# Side-chain swaps in a minibinder against a YopX family protein

The target is a YopX family protein from Arcobacteraceae.

Target sequence: MKEIKFRGLNGETGWHYGIPLTNKLGTYIIFEKNPHICSQYHYIEIDEFEVVKKETVSQWTGRLDKNSVEIYNGDIVVVENYNHHGKNPKKVMVVYYDNLTTQYCTKVEKTNFKIEDLIMENQPLCFAHSIEVIGNVYENPELLEQEK

Starting binder sequence: GKSLSEIFDERVQRIKREVVELLRKLRKGNKEEQRIYLAELRPYKRQLEIVERELREAVRNASGLEQLFLRQDHWKVRYMILVLGLAEKMYGN

The predicted pose of the binder on its target:
Amino acid sequence: MKEIKFRGLNGETGWHYGIPLTNKLGTYIIFEKNPHICSQYHYIEIDEFEVVKKETVSQWTGRLDKNSVEIYNGDIVVVENYNHHGKNPKKVMVVYYDNLTTQYCTKVEKTNFKIEDLIMENQPLCFAHSIEVIGNVYENPELLEQEK
Amino acid sequence: GKSLSEIFDERVQRIKREVVELLRKLRKGNKEEQRIYLAELRPYKRQLEIVERELREAVRNASGLEQLFLRQDHWKVRYMILVLGLAEKMYGN
């Protein structure tokens, strides 16, 4: 079975990695490796967890970048491709889950997403010659700003 | 002369430009205009389906960087077909 792993951001303690849980009080990342399970009373005792910002909860894509860094949904990456004229200039792109193809892809982030933007500049992760994680949309939105 | 992958890429890029423009018009249009632009997209979807089959064969017969470039355009064509299907759901009936 492929490993299922998430991350979430706490503003004070940073990123935490594990299994997400959301209830009425908040969103948490559980990183407990050996929880105590009481099947008789149907509960699980969890001691190692952290509260995180719900909007930052993101899944590991199952892939590593060129430096063996885990690539997560919402990561900002530098992508290099080949085309008919050789190696393209590096592009800053965002990792996202593409519901149309049911796989993780990269795209150039646009402010006002429109249906025609779906076919402009996206690709599966596997088409890149190289990928390098340089940040994420939760902490580094400035990396997506276009120069004028 | 141009390689097979360059010929396909030029063809795919030309279709892409027309599809992008029609999708833009579709998004901005009222109900009657949407019906018209959906109808105008139909021949491009048919053309893309033909190109998809041609690219599938070309990919199978290619190797190296030529195959990589053909696979990239093959994916783009398949993706455009999916997006046009989405547009039909969003703006149809």

All structures here are computer models, and their effects on binding are predicted rather than measured.

## E6L

Q: How does E6L alter the way the starting binder, our first incumbent, is predicted to recognise the target?

A: Recognition is essentially unchanged. Glu6, in the binder's first helix, rests against the target's loop residue His84. Leucine keeps that contact and adds a backbone hydrogen bond, to no clear advantage, so the charge here seems dispensable. The starting design stays.

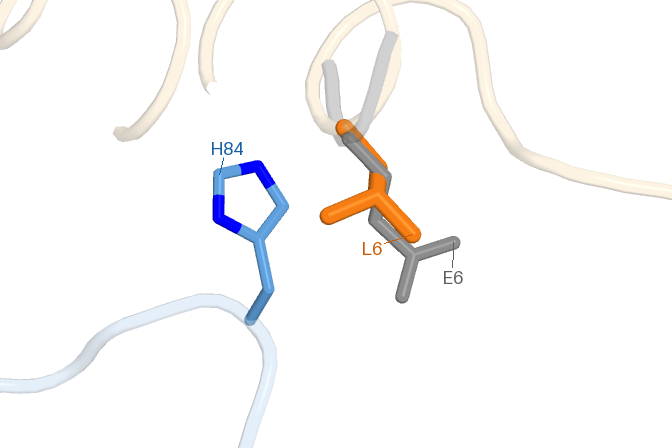
E6L beside target His84, with the old side chain in gray, the new one in orange and target residues in blue. Throughout, dashed lines are the polar contacts of just the one model drawn; only those that persist from model to model count as bonds in the text.

## L68Y+Q72K

Q: Is L68Y+Q72K predicted to make a better or a worse binder?

A: A better binder. In the binder's third helix, Leu68 only grazes target Tyr82, whereas tyrosine lies against it and hydrogen-bonds to the backbone of target Phe127. Gln72 gives up a hydrogen bond to the Tyr82 backbone, and its replacement lysine leans on Phe127. Binder Lys76 also gains hydrogen bonds to target Asn122. Fuller coverage of the target's aromatic rings may help, though neither swap can be credited alone. This mutant becomes the incumbent.

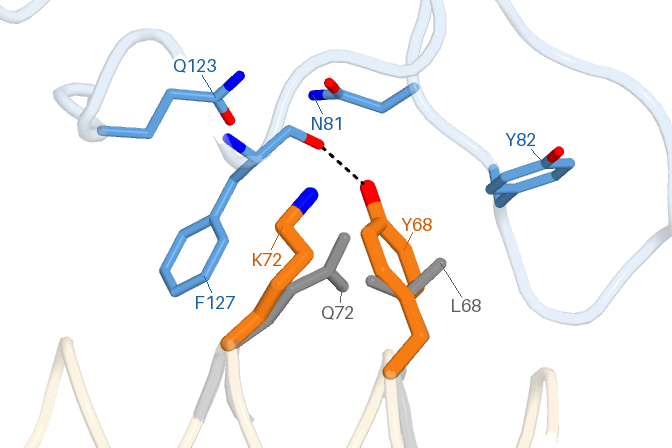
L68Y+Q72K with target Asn81, Tyr82, Gln123 and Phe127.

## W75V

Q: Up, down or flat: where does W75V send predicted binding?

A: Down. The binder's Trp75, in the third helix, spreads across target Asn122, Gln123, Pro124 and Phe127. Valine reaches only Pro124 and Phe127, and binder Leu65 and Tyr68 lose contact with target Tyr82. This patch probably needs a broad side chain to cover it, and Trp75 stays.

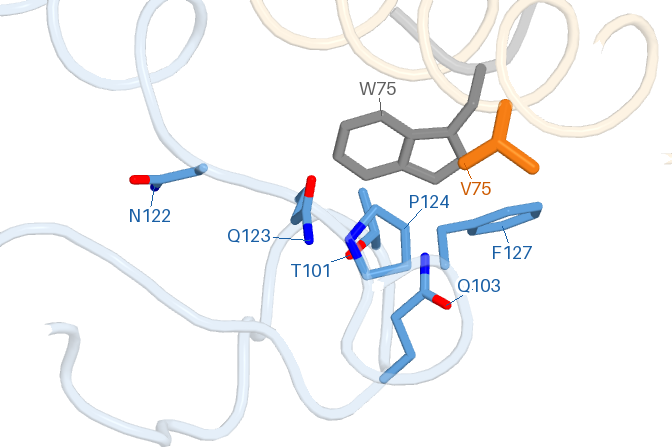
W75V with target Thr101, Gln103, Asn122, Gln123, Pro124 and Phe127.

## K16Q

Q: How does K16Q compare with the incumbent in predicted affinity?

A: It falls short. Lys16, in the binder's first helix, hydrogen-bonds to the backbone of target Met120. The shorter, neutral glutamine bonds to the Ile119 backbone instead, and binder Lys76 loses its bonds to target Asn122. Lysine's reach and charge may better suit the carbonyls at the end of this target helix. The swap is dropped.

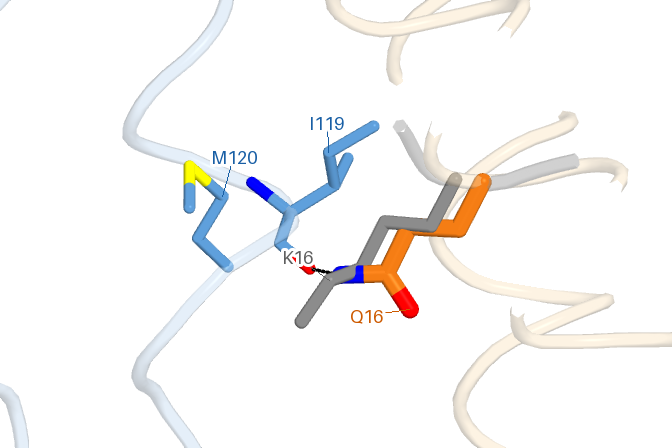
K16Q with target Ile119 and Met120.

## K76L

Q: Is binding predicted to survive K76L intact?

A: No, it weakens. From the third helix, binder Lys76 hydrogen-bonds to both the side chain and backbone of target Asn122. Leucine cannot make these bonds and merely brushes target Ile119, while binder Lys16 loses its bond to target Met120. The site appears to want a long hydrogen-bond donor, and Lys76 stays.

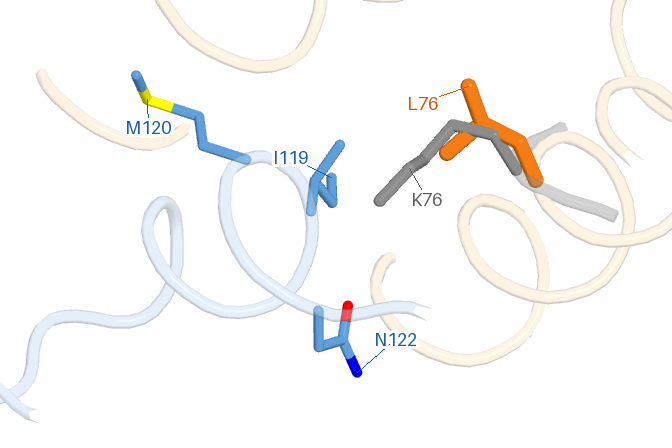
K76L with target Ile119, Met120 and Asn122.

## Y91F

Q: How does Y91F alter predicted recognition of the target?

A: Recognition improves greatly. Direct contacts do not explain this: Tyr91, late in the binder's third helix, hardly meets target Ile115, and phenylalanine makes no lasting target contact. Elsewhere, binder Arg24 gains a salt bridge to target Asp117, and binder Arg27 settles against target Glu116 and sheds a like-charge encounter with Lys114. Removing the hydroxyl may let the helices seat differently. This mutant becomes the incumbent, carrying L68Y+Q72K along.

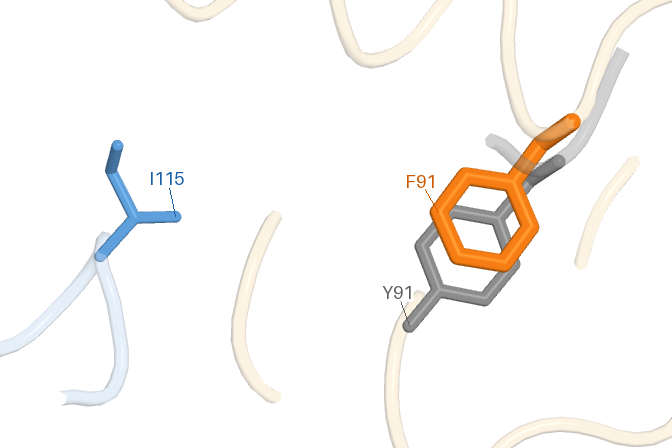
Y91F with target Ile115.

## E6T+K16N

Q: Does E6T+K16N give a better or a worse binder in the predictions?

A: A much worse binder. Threonine at binder position 6 scarcely reaches target His84, which glutamate lay against. Asn16 bonds to the backbone of target Ile119, giving up lysine's bond to Met120 and its packing against both. The salt bridge from binder Arg24 to target Asp117 also goes. The shortening at position 16 echoes K16Q, but either swap could contribute, and neither is kept.

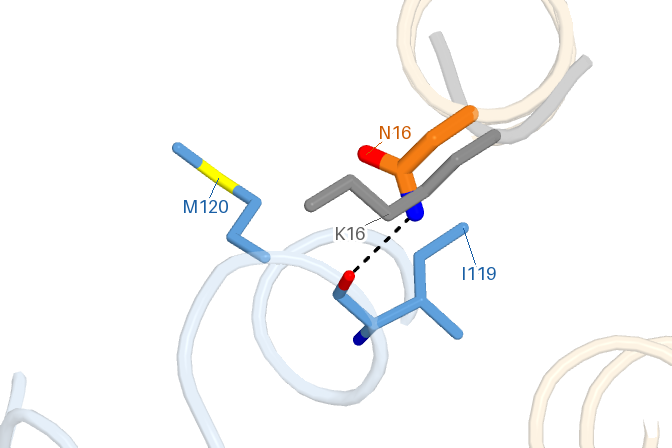
K16N with target Ile119 and Met120.

## L82V

Q: Up, down or flat: what is the predicted effect of L82V on binding?

A: Sharply down. Binder position 82, in the third helix, touches the target's loop residue Leu100 with either side chain, so the contacts offer no explanation. Valine is shorter and branches close to the backbone, which could loosen the fit or unsettle the helix. Leu82 stays.

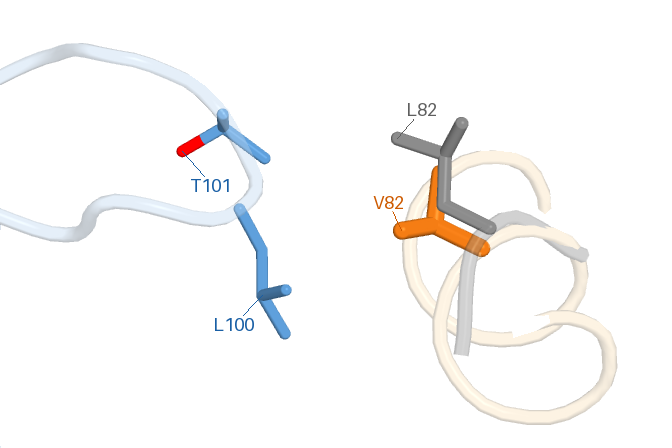
L82V with target Leu100 and Thr101.

## L23E+V83I

Q: How does the predicted affinity of L23E+V83I compare with the incumbent's?

A: It falls far short. Leu23, in the binder's first helix, lies against target Glu116; a glutamate there holds no lasting contact, plausibly because the acids repel. In the third helix, Val83 touches target Ile115 and Ile119, and the larger isoleucine trades Ile115 for Leu100. Binder Lys16 and Val20 also lose packing against Ile119. The swaps' effects cannot be separated, and both are dropped.

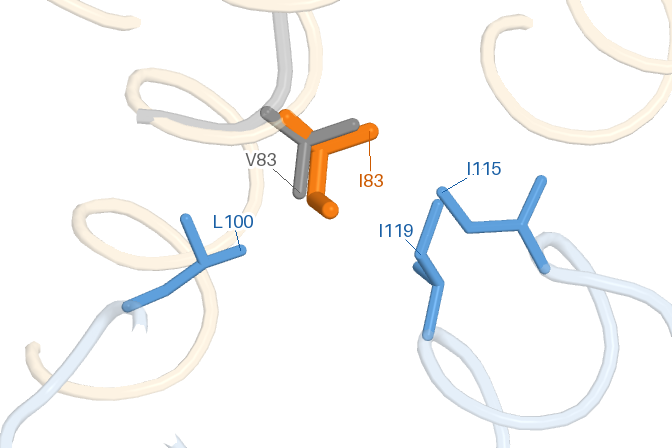
V83I with target Leu100, Ile115 and Ile119.

## E6L+K76R

Q: Does modelled binding survive E6L+K76R intact?

A: No, it weakens. Binder Leu6 again touches target His84 and adds a backbone hydrogen bond. In the incumbent, Lys76 bonds to target Asn122 and the Ile119 backbone; arginine keeps these bonds but loses the packing against Ile119. Binder Arg24's bridge to target Asp117 breaks too. The bulkier arginine is the likelier cause, although E6L was neutral only in an earlier design. Neither swap is kept.

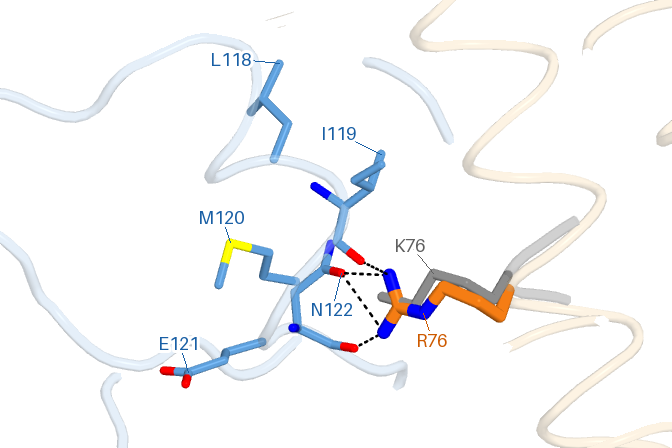
K76R with target Leu118, Ile119, Met120, Glu121 and Asn122.

## F69L+K76R

Q: How is F69L+K76R expected to alter recognition of the target?

A: Recognition worsens greatly. Phe69, in the binder's third helix, spans target Tyr82, Asn83 and His84. Leucine misses Tyr82, which binder Leu65 also releases. Binder Arg76 again keeps the hydrogen bonds without packing against target Ile119. The steeper drop than with E6L+K76R hints that the ring matters, but F69L is not tested alone. The incumbent stays.

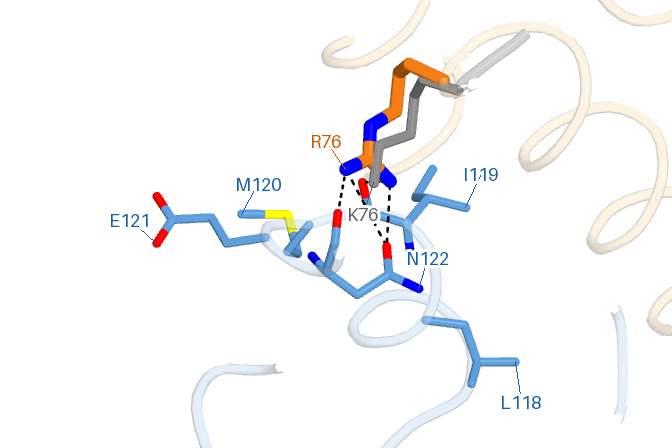
K76R with target Leu118, Ile119, Met120, Glu121 and Asn122.

## L82K

Q: Should L82K, by prediction, make a better or a worse binder?

A: Neither; it stays comparable. Lysine at binder position 82 meets target Leu100 as leucine does, presumably through its hydrocarbon stem. Set beside L82V, this suggests that length or helix compatibility counts for more here than being wholly nonpolar. The incumbent keeps Leu82.

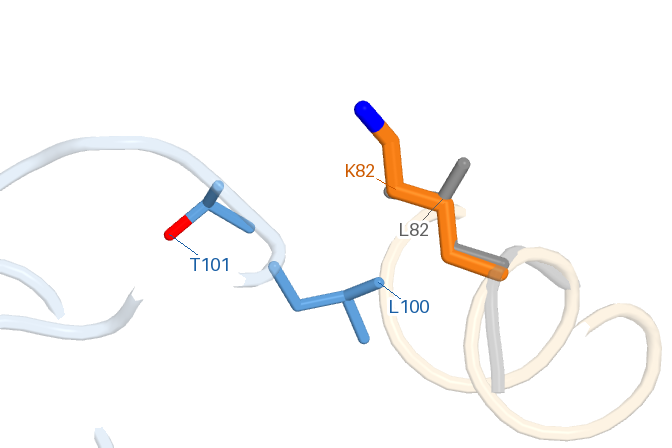
L82K with target Leu100 and Thr101.

## K76D

Q: Up, down or flat: how does K76D affect computed binding?

A: Sharply down. Aspartate at binder position 76 loses lysine's hold on target Ile119 and Asn122 and finds no steady partner. Binder Lys16 loses its bond to target Met120, and binder Arg24 its bridge to target Asp117. A short acid is probably ill suited to backbone carbonyls, which need a donor. The swap is dropped.

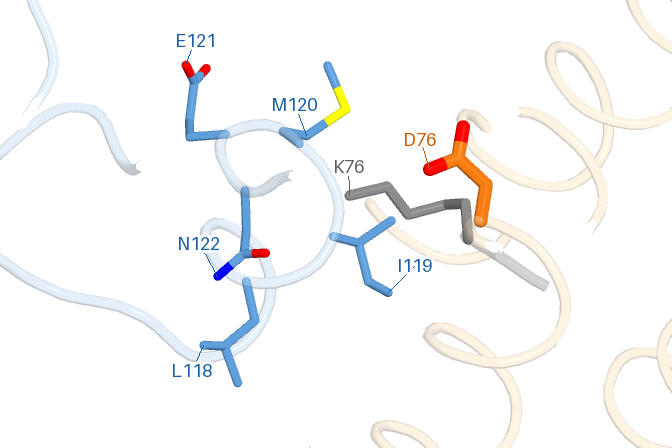
K76D with target Leu118, Ile119, Met120, Glu121 and Asn122.

## K76N

Q: Where does K76N stand against the incumbent in expected affinity?

A: Far below it. Asparagine at binder position 76 can donate hydrogen bonds, yet it keeps none of lysine's contacts with target Ile119 and Asn122. Binder Arg24 switches from target Asp117 to Glu116, and binder Arg27 again comes near the like charge of target Lys114. Polarity without lysine's reach and charge seems insufficient, and Lys76 stays.

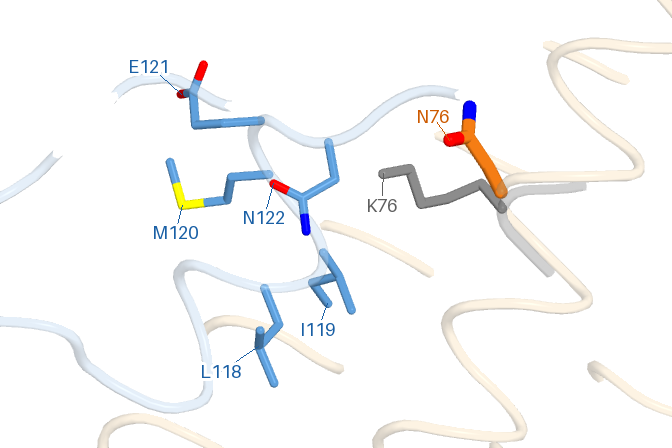
K76N with target Leu118, Ile119, Met120, Glu121 and Asn122.

## R71K

Q: Is binding expected to survive R71K intact?

A: Yes, essentially intact. Arg71, in the binder's third helix, rests on target Phe127, while lysine only skims the ring. The contact is probably peripheral, since binder Tyr68, Lys72 and Trp75 also cover Phe127. With no clear gain, the incumbent stays.

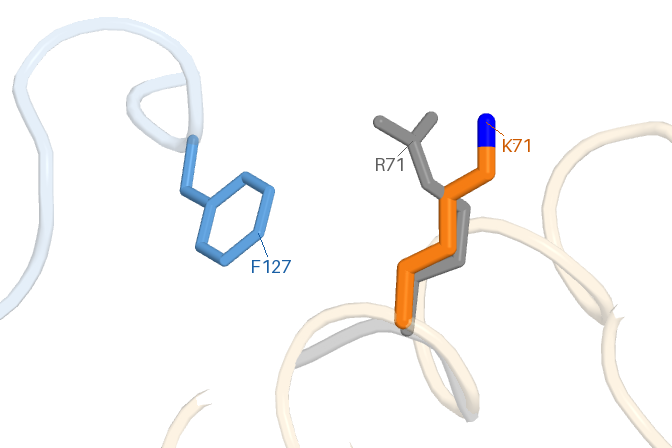
R71K with target Phe127.

## R27L+F69M

Q: How does R27L+F69M alter recognition in the model?

A: Recognition worsens greatly. Arg27, in the binder's first helix, touches target Lys114 and forms a salt bridge with Glu116. Leucine gives these up for contact with Ile115, and binder Arg24 loses its bridge to target Asp117. Binder Met69 still spans target Tyr82, Asn83 and His84, as phenylalanine does. Lost charge pairing is a plausible cause, though the missing ring could also matter. Neither swap is kept.

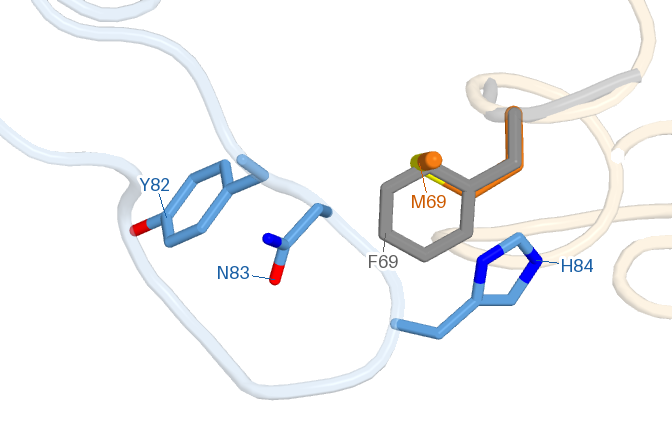
F69M with target Tyr82, Asn83 and His84.

## The best design

The best design carries L68Y+Q72K+Y91F. It is predicted to bind far better than the starting design, and its interface is modelled with confidence.

Final binder sequence: GKSLSEIFDERVQRIKREVVELLRKLRKGNKEEQRIYLAELRPYKRQLEIVERELREAVRNASGLEQYFLRKDHWKVRYMILVLGLAEKMFGN

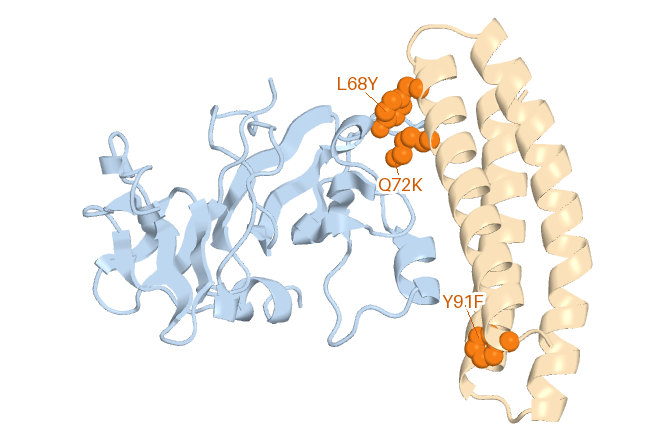
The whole final complex, with the target in pale blue, the binder in pale orange and side chains that differ from the start as orange spheres.

## What this target wants

Around target Ile119, Met120 and Asn122, the predictions favor lysine at binder positions 16 and 76, where a long stem can pack while the tip donates hydrogen bonds. Every mutant replacing either lysine fares worse. Nonpolar binder residues Val20, Met80 and Val83 flank Ile119, and binder Tyr79 touches it while hydrogen-bonding to target Asp98.

Across target Tyr82, Pro124 and Phe127, the predictions favor broad aromatic side chains: binder Trp75 most clearly, with Phe69 and the pairing of Tyr68 and Lys72 supported only by combined swaps. Facing target Glu116 and Asp117, the favored arrangement has binder Arg24 and Arg27 forming salt bridges beside an uncharged Leu23. Phenylalanine is strongly preferred to tyrosine at binder position 91, apparently for indirect reasons.

The binder tolerates leucine at position 6 in the starting design, and lysine at 71 or 82. The predictions argue against valine at 75 or 82, shorter side chains at 16 or 76 and, more tentatively, arginine at 76, an acid at 23 or loss of the charge at 27.